User: An arginine juts from a helix of this bacterial cysteine methyltransferase, beside a loop bearing a tyrosine, a cysteine and a threonine. How does a 91-residue minibinder meet that site?

The target sequence is: MNPTIYKQIYEIIRLIPSGKVATYGQISEIVGYCTARMVGYAVSSIPLSSVIPWQRVINYKGEISLRSSGSGGELVQQKLLESEGVKSDQSGRTDLEQYRWEGE

The starting binder sequence is: SRKLTKEEREKLEEIVKELKELKKELEEKIKEGITKEELRELKNKSYKLHPEYKKVDKGEDYGPEEEKILSKIDMLHIKIPSLLDEAKKNQ

Computed backbone of the complex, before any changes:
């Protein structure tokens, strides 16, 4: 059973449109009773094959995260974002000015 | 890594103590029965601490000692909303 706060985090993540991203901090501010770290905990609990669009959550530097211990999870996130039209630069960073969800 | 000042550490310790007390009271009230007023009061007390916490925790990279207290607060922020929800459903 997922904690109540994780369910709230997941509901916000579901709202991020394809082709857009949101930061952990952005999501935490929308939820209201959590921190960016807690958003990270919740995202880490999502199976990689889930319909919850965990791939659309990145850090404030535009960097994708390693969701699993060196199993190539960050490569999966990058490929999913690319299939949605979200491109990264040569260092693997997403341009937040171009792709950041307005959020609410 | 960012370090916490003495004042910031003391504030966080106070928040941990208050959240732990609220968690314990919630657990007890769930067993005994909780009134709507008691539930509202406990929710307000716990949620009032969150802005105070956000003044300290800037969401930056902290060292391992800082992470110890921050993770305690994270775990309480995870548990308390679930307890509040459980208490509400049992009314």

Advisor: Mainly with its second and third helices. The binder's Tyr53, Asp57, Leu70 and Asp74 surround that arginine, the target's Arg37. Binder Tyr47 and His50 lie against the loop, which runs from Tyr33 to Thr35, while binder Ile78, Pro81 and Ser82 reach the target's N-terminal end. All structures and binding effects here are computed, and however reasonable they look, none has been measured.

User: What does H77F do, in the binder's third helix?

Advisor: It brings a predicted loss, so the starting sequence remains the working design. His77 rests against the target's Tyr33 and Met38, whereas phenylalanine keeps only Met38. Binder Ile78 picks up the target's Tyr41, but binder Pro81 loses Tyr33. The larger ring, with no polar atoms, may fit less well beside that tyrosine.

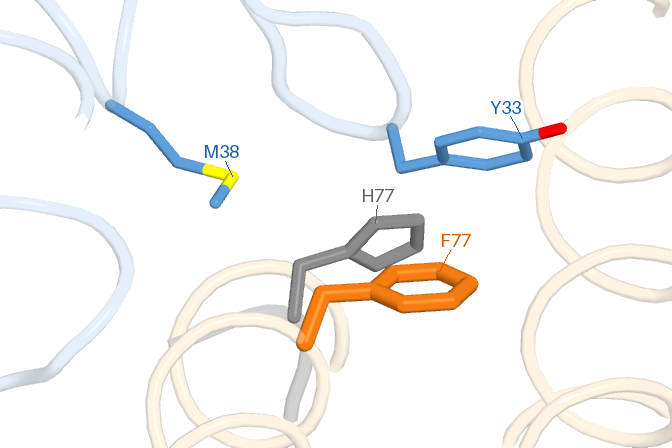
H77F is shown with the target's Tyr33 and Met38, with the old side chain gray, the new one orange and target residues blue. Here and below, any dashes link polar atoms that lie close in one sampled model; only those that persist from model to model count as bonds in the text.

User: And I78M, one position along?

Advisor: The predicted loss is large, and the replacement is dropped. Ile78 nestles among the target's Pro3, Ile5, Tyr6 and Met38. With methionine, no reliable bound arrangement emerges, so its contacts cannot be described. Both side chains are hydrophobic, which suggests that this patch prefers isoleucine's compact, branched shape to a long, flexible chain.

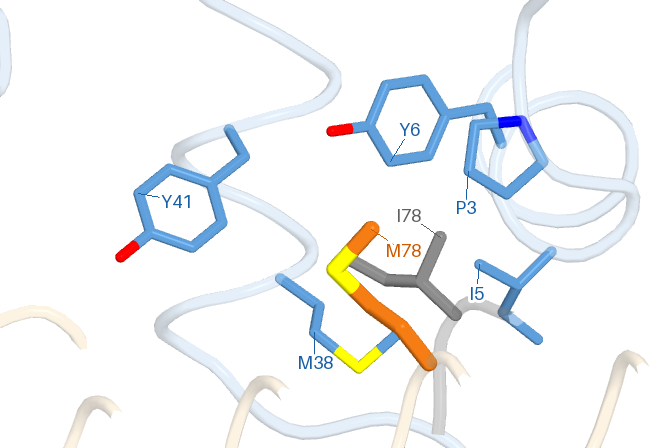
I78M is shown with the target's Pro3, Ile5, Tyr6, Met38 and Tyr41.

User: How does S46A fare, in the second helix?

Advisor: It gives a predicted gain and enters the working design. Serine and alanine alike only graze the target's Tyr33, so the local contacts do not explain it. Elsewhere, binder Glu60 now meets the target's Tyr60, and binder Pro81 meets Ile5. Alanine favors helices more than serine does and may steady this part of the binder.

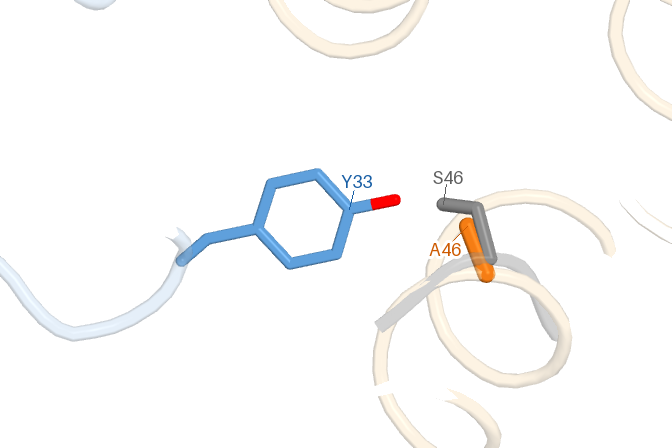
S46A is shown with the target's Tyr33.

User: What about K54N, further along that helix?

Advisor: A large loss is predicted, and lysine stays. Binder Lys54 forms a salt bridge with the target's Glu29, while the asparagine variant cannot be placed on the target with confidence. Asparagine is shorter, uncharged and less suited to a helix, and any of these differences could contribute.

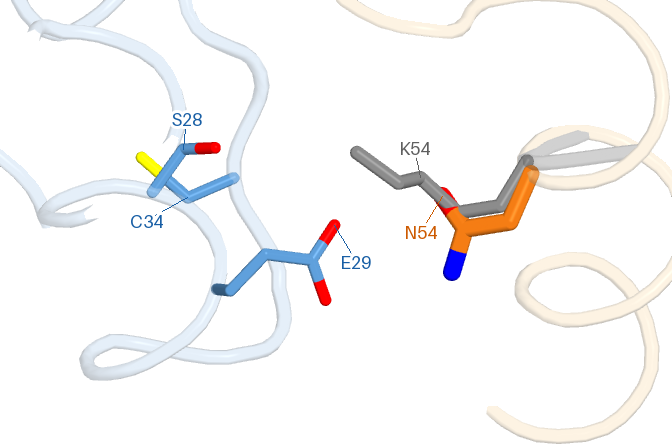
K54N is shown with the target's Ser28, Glu29 and Cys34, with the variant superimposed on the earlier design's pose.

User: What happens with H50F, a helical turn earlier?

Advisor: This one is a predicted gain, carried forward alongside S46A. In the working design, His50 lies against the target's Tyr33 and Cys34 and hydrogen-bonds to the backbone of Gly32. Phenylalanine gives up that bond but extends the packing to Thr35. The binder also gains hydrogen bonds from its Gly59 backbone to Arg37 and from His77 to Tyr33. Covering the loop with a broad nonpolar ring seems to be worth more than histidine's polar contact.

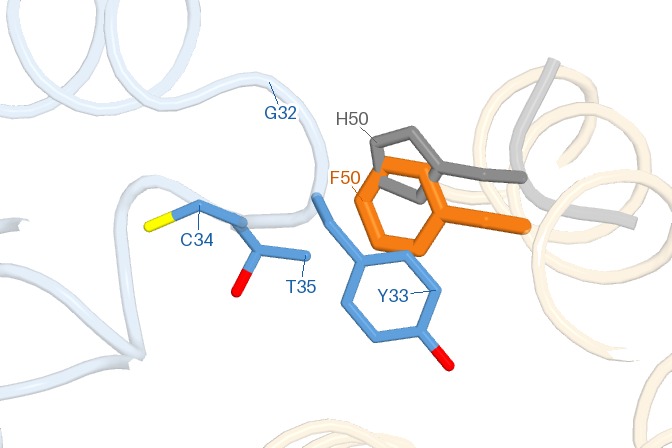
H50F is shown with the target's Gly32, Tyr33, Cys34 and Thr35.

User: Does D61E, in the loop between the two helices, change anything?

Advisor: The prediction is essentially unchanged, so aspartate stays. Binder Asp61 touches and hydrogen-bonds to the target's Tyr60, whereas the longer glutamate forms a salt bridge with the target's Lys61. The binder's Gly59 loses its bond to Arg37, and its Glu60 leaves Tyr60. These exchanges may cancel, or exposed contacts at this edge may simply count for little.

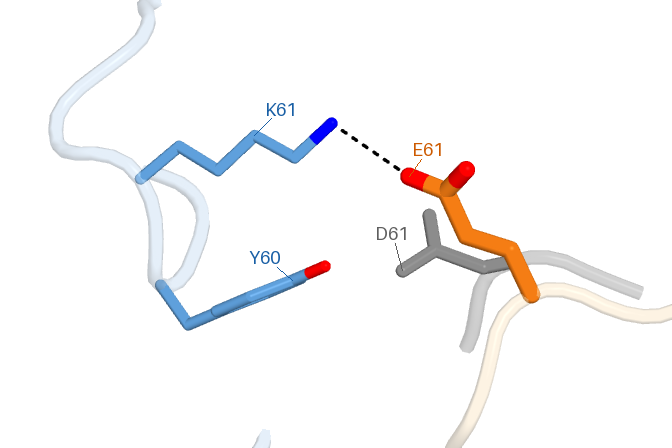
D61E is shown with the target's Tyr60 and Lys61.

User: And E60S, next door?

Advisor: No real change is predicted, and it is not adopted. Binder Glu60 leans on the target's Tyr60, which the short serine hardly reaches. Giving up both the charge and the packing costs nothing evident, suggesting that this position is peripheral.

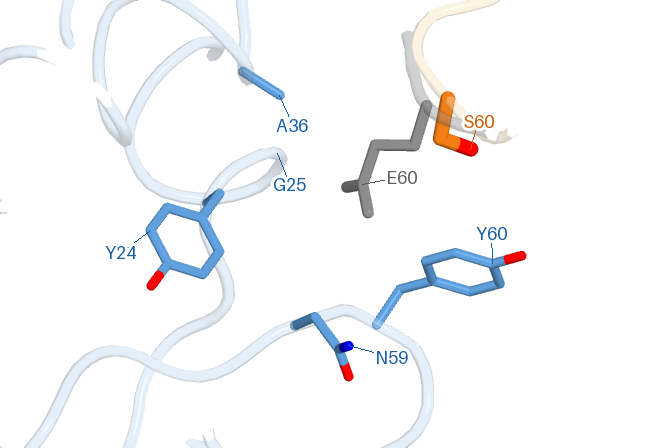
E60S is shown with the target's Tyr24, Gly25, Ala36, Asn59 and Tyr60.

User: What comes of F50L, back in the second helix?

Advisor: A large predicted loss, so phenylalanine is retained. Binder Phe50 spans the target's Tyr33, Cys34 and Thr35, but leucine reaches only Tyr33. Binder Lys54 gains a hydrogen bond to the Cys34 backbone, and Ile78 takes over from Pro81 against the target's Ile5, without making up the difference. Hydrophobicity alone appears insufficient without the reach and flat face of a ring.

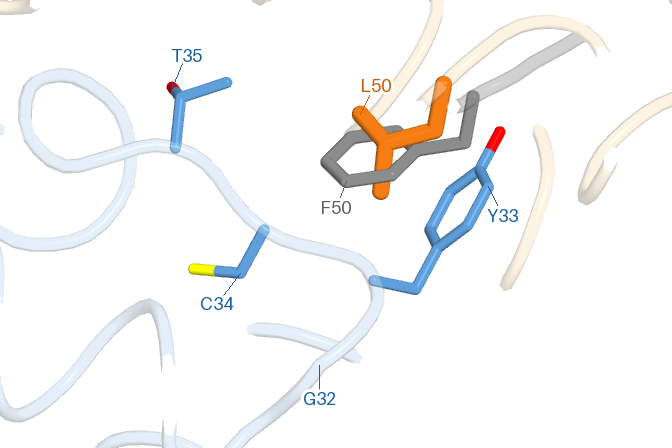
F50L is shown with the target's Gly32, Tyr33, Cys34 and Thr35.

User: How about D74T, in the third helix?

Advisor: The result is a predicted loss, and aspartate is kept. Binder Asp74 forms a salt bridge with the target's Arg37 and hydrogen bonds with Thr35 and Tyr41. Threonine preserves the packing against Arg37, Met38 and Tyr41 but none of those polar links, and binder Tyr53 loses its bond to Arg37 too. New links from binder Glu67 to Arg37 and Ser71 to Tyr41 do not compensate. The carboxylate probably matters because it ties several target groups together from one spot.

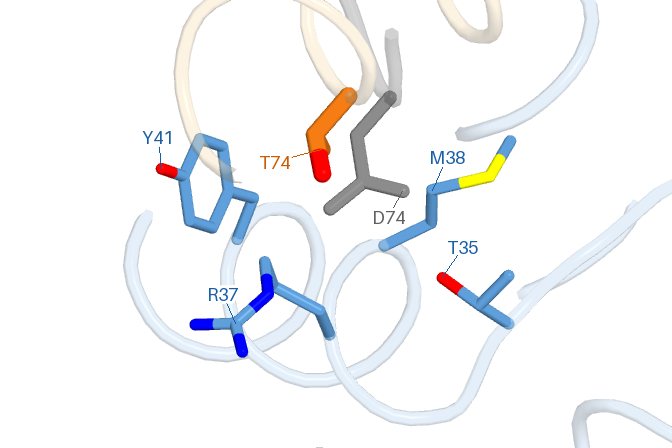
D74T is shown with the target's Thr35, Arg37, Met38 and Tyr41.

User: What is the effect of Y53Q, in the second helix?

Advisor: Glutamine brings a predicted loss and is set aside. Binder Tyr53 lies against the target's Thr35 and hydrogen-bonds to Arg37, while glutamine only brushes them. Although an amide can form hydrogen bonds, the rigid ring is probably needed to fill the space and hold a polar tip within reach of the arginine.

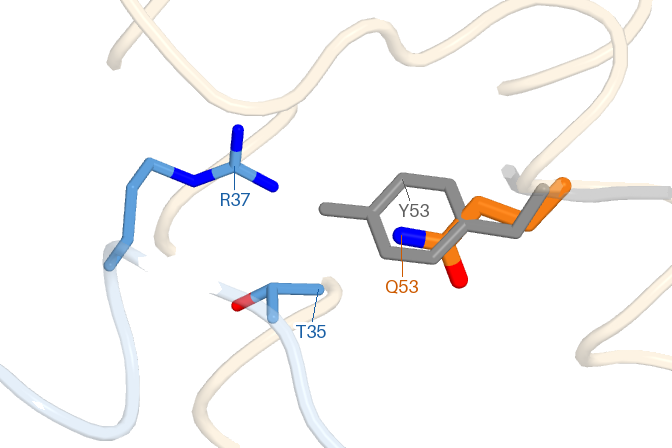
Y53Q is shown with the target's Thr35 and Arg37.

User: What does P81Y do, in the third helix?

Advisor: It yields a predicted gain and joins S46A/H50F in the working design. Pro81 already touches the target's Ile5 and Tyr33. Tyrosine keeps both and adds a hydrogen bond to the Tyr33 backbone, while binder Ile78 also comes against Ile5. The binder's loop gives up links to Arg37 and Tyr60, apparently at little cost. The new bond may explain the gain, though removing a proline from a helix could also help.

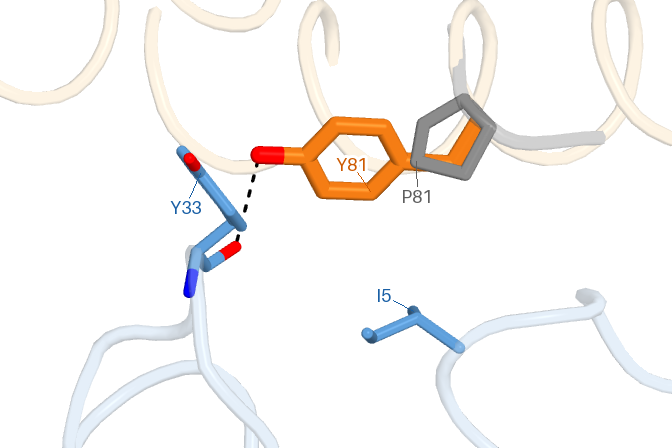
P81Y is shown with the target's Ile5 and Tyr33.

User: And F50N, in the second helix?

Advisor: Here the predicted loss is large, and Phe50 stays. Where the ring covers the target's Tyr33, Cys34 and Thr35, asparagine scarcely meets even Tyr33. Binder Ser71 gains a hydrogen bond to Tyr41, but Ser82 loses its bond to the Thr4 backbone. Like leucine, this smaller side chain leaves much of the loop uncovered, which supports the case for an aromatic ring.

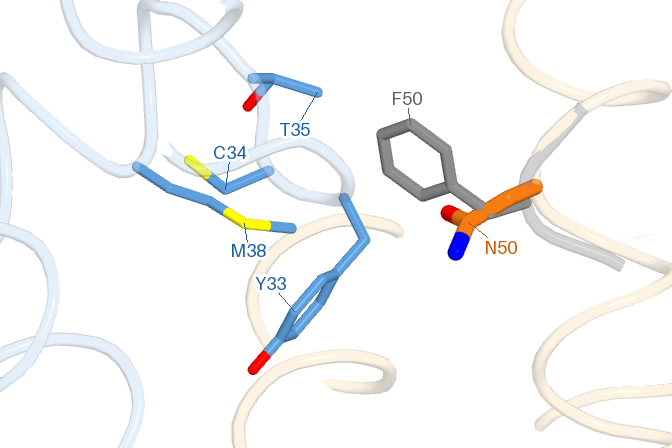
F50N is shown with the target's Tyr33, Cys34, Thr35 and Met38.

User: How does Y81L compare with the working design?

Advisor: It comes out as a predicted loss, so tyrosine remains. Leucine holds on to the target's Ile5 but gives up both the packing on Tyr33 and the bond to its backbone. Renewed contacts from binder Glu60 and Asp61 to the target's Tyr60 do not offset that. Since leucine suits a helix well, tyrosine's advantage probably involves its ring and hydroxyl, beyond merely displacing proline.

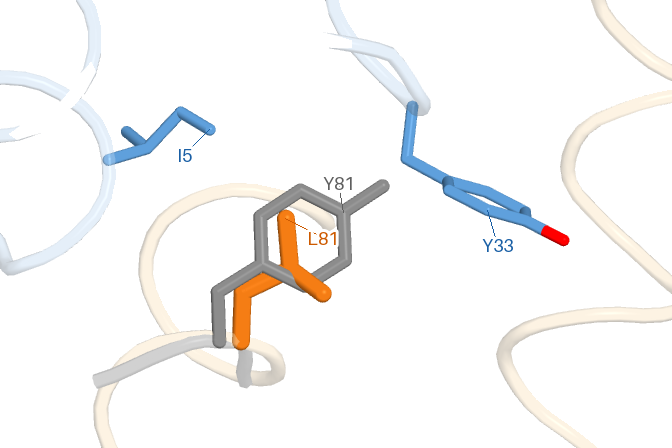
Y81L is shown with the target's Ile5 and Tyr33.

User: What about D85E, a turn further on?

Advisor: Predicted binding holds about level, and the working design keeps aspartate. Binder Asp85 touches the target's Thr4 and hydrogen-bonds to it. Glutamate keeps the contact and the charge without the bond, so that bond, probably exposed to water, seems to add little.

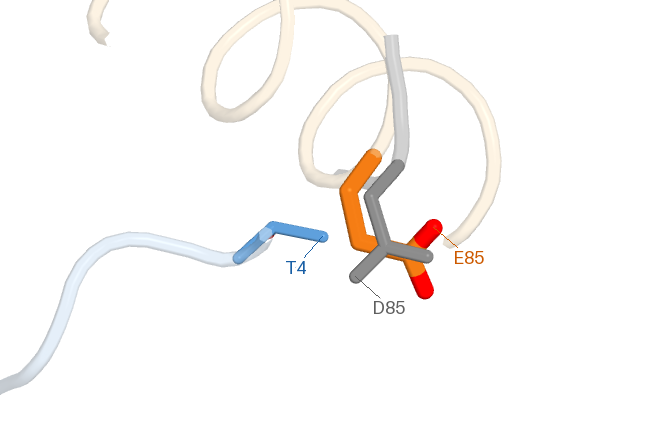
D85E is shown with the target's Thr4.

User: What follows from D61Y, in the binder's loop?

Advisor: Neither a gain nor a loss is predicted, and it is left out. By now binder Asp61 only skims the target's Tyr60 and Lys61. Tyrosine settles against Tyr60, yet the added packing makes no evident difference. As with glutamate here, a new contact at the rim need not improve a design.

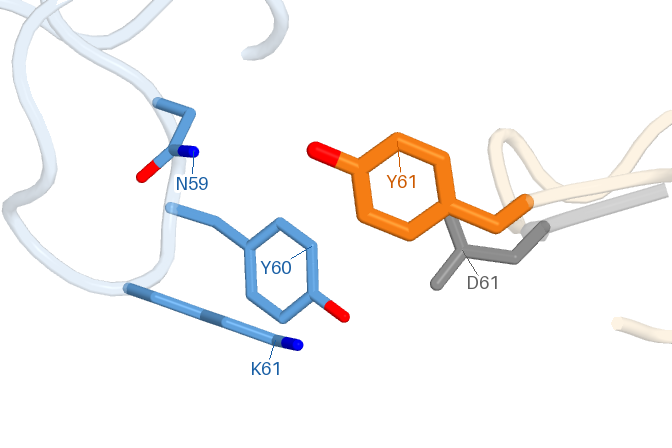
D61Y is shown with the target's Asn59, Tyr60 and Lys61.

User: And K54Y, in the second helix?

Advisor: That is a large predicted loss, so lysine is kept. In the current working design, binder Lys54 makes only glancing contact with the target's Thr35. Tyrosine lies across Tyr33, Cys34 and Thr35 and hydrogen-bonds to the backbone of Tyr33 and Cys34. However, binder Phe50 loses Cys34 and Thr35, and Asp74 loses its bond to Tyr41, despite added contacts from binder residues 61, 81 and 85. The new ring seems to compete with Phe50 for the same surface. Asparagine and tyrosine also both remove a positive charge, which may matter, although the earlier salt bridge to Glu29 is already absent.

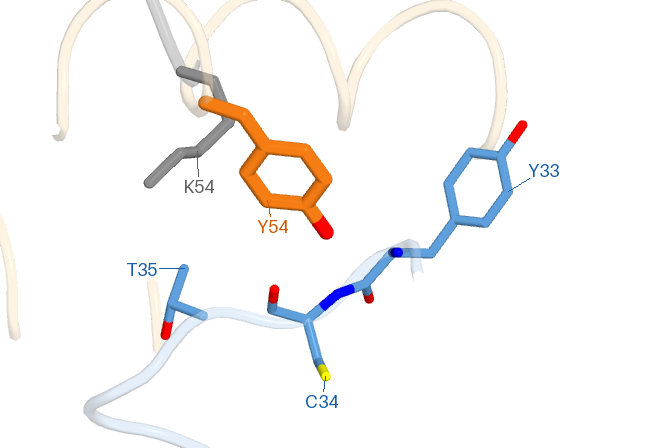
K54Y is shown with the target's Tyr33, Cys34 and Thr35.

User: Which design is best overall?

Advisor: The one carrying S46A/H50F/P81Y, which shows a large predicted gain over the start and a confidently modelled interface.

Its sequence is: SRKLTKEEREKLEEIVKELKELKKELEEKIKEGITKEELRELKNKAYKLFPEYKKVDKGEDYGPEEEKILSKIDMLHIKIYSLLDEAKKNQ

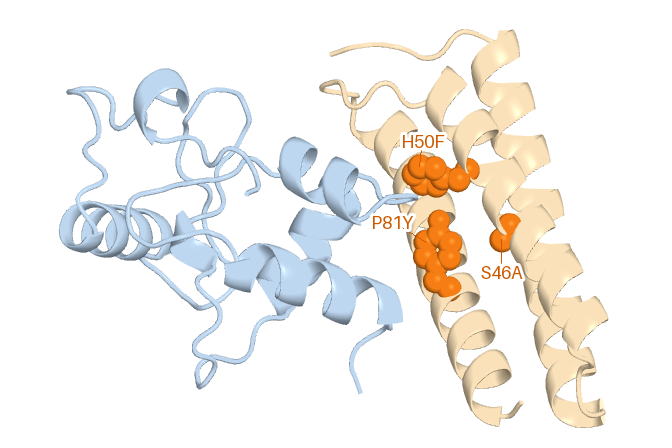
The whole final complex is shown with the target pale blue, the binder pale orange and side chains that differ from the start as orange spheres.

User: So what does this target want from a binder?

Advisor: The predictions favor aromatic cover for the target's loop from Tyr33 to Thr35: phenylalanine at binder position 50, and tyrosine at 81, where it also reaches Ile5 and bonds to the loop's backbone. Around the target's Arg37, they favor aspartate at binder position 74 and tyrosine at 53. Binder Asp57, Leu70 and Tyr47 also line the site but are untested. The hydrophobic patch around the target's Ile5 and Met38 suits a branched isoleucine at 78, with histidine preferred to phenylalanine at 77. Alanine is favored over serine at 46, and lysine over asparagine or tyrosine at 54.

Binder positions 60, 61 and 85 tolerate the replacements tried, with no predicted benefit. The changes to avoid are smaller, nonaromatic side chains at 50, 53 or 81, loss of the carboxylate at 74, methionine at 78, and added bulk that wins contacts by taking them from Phe50.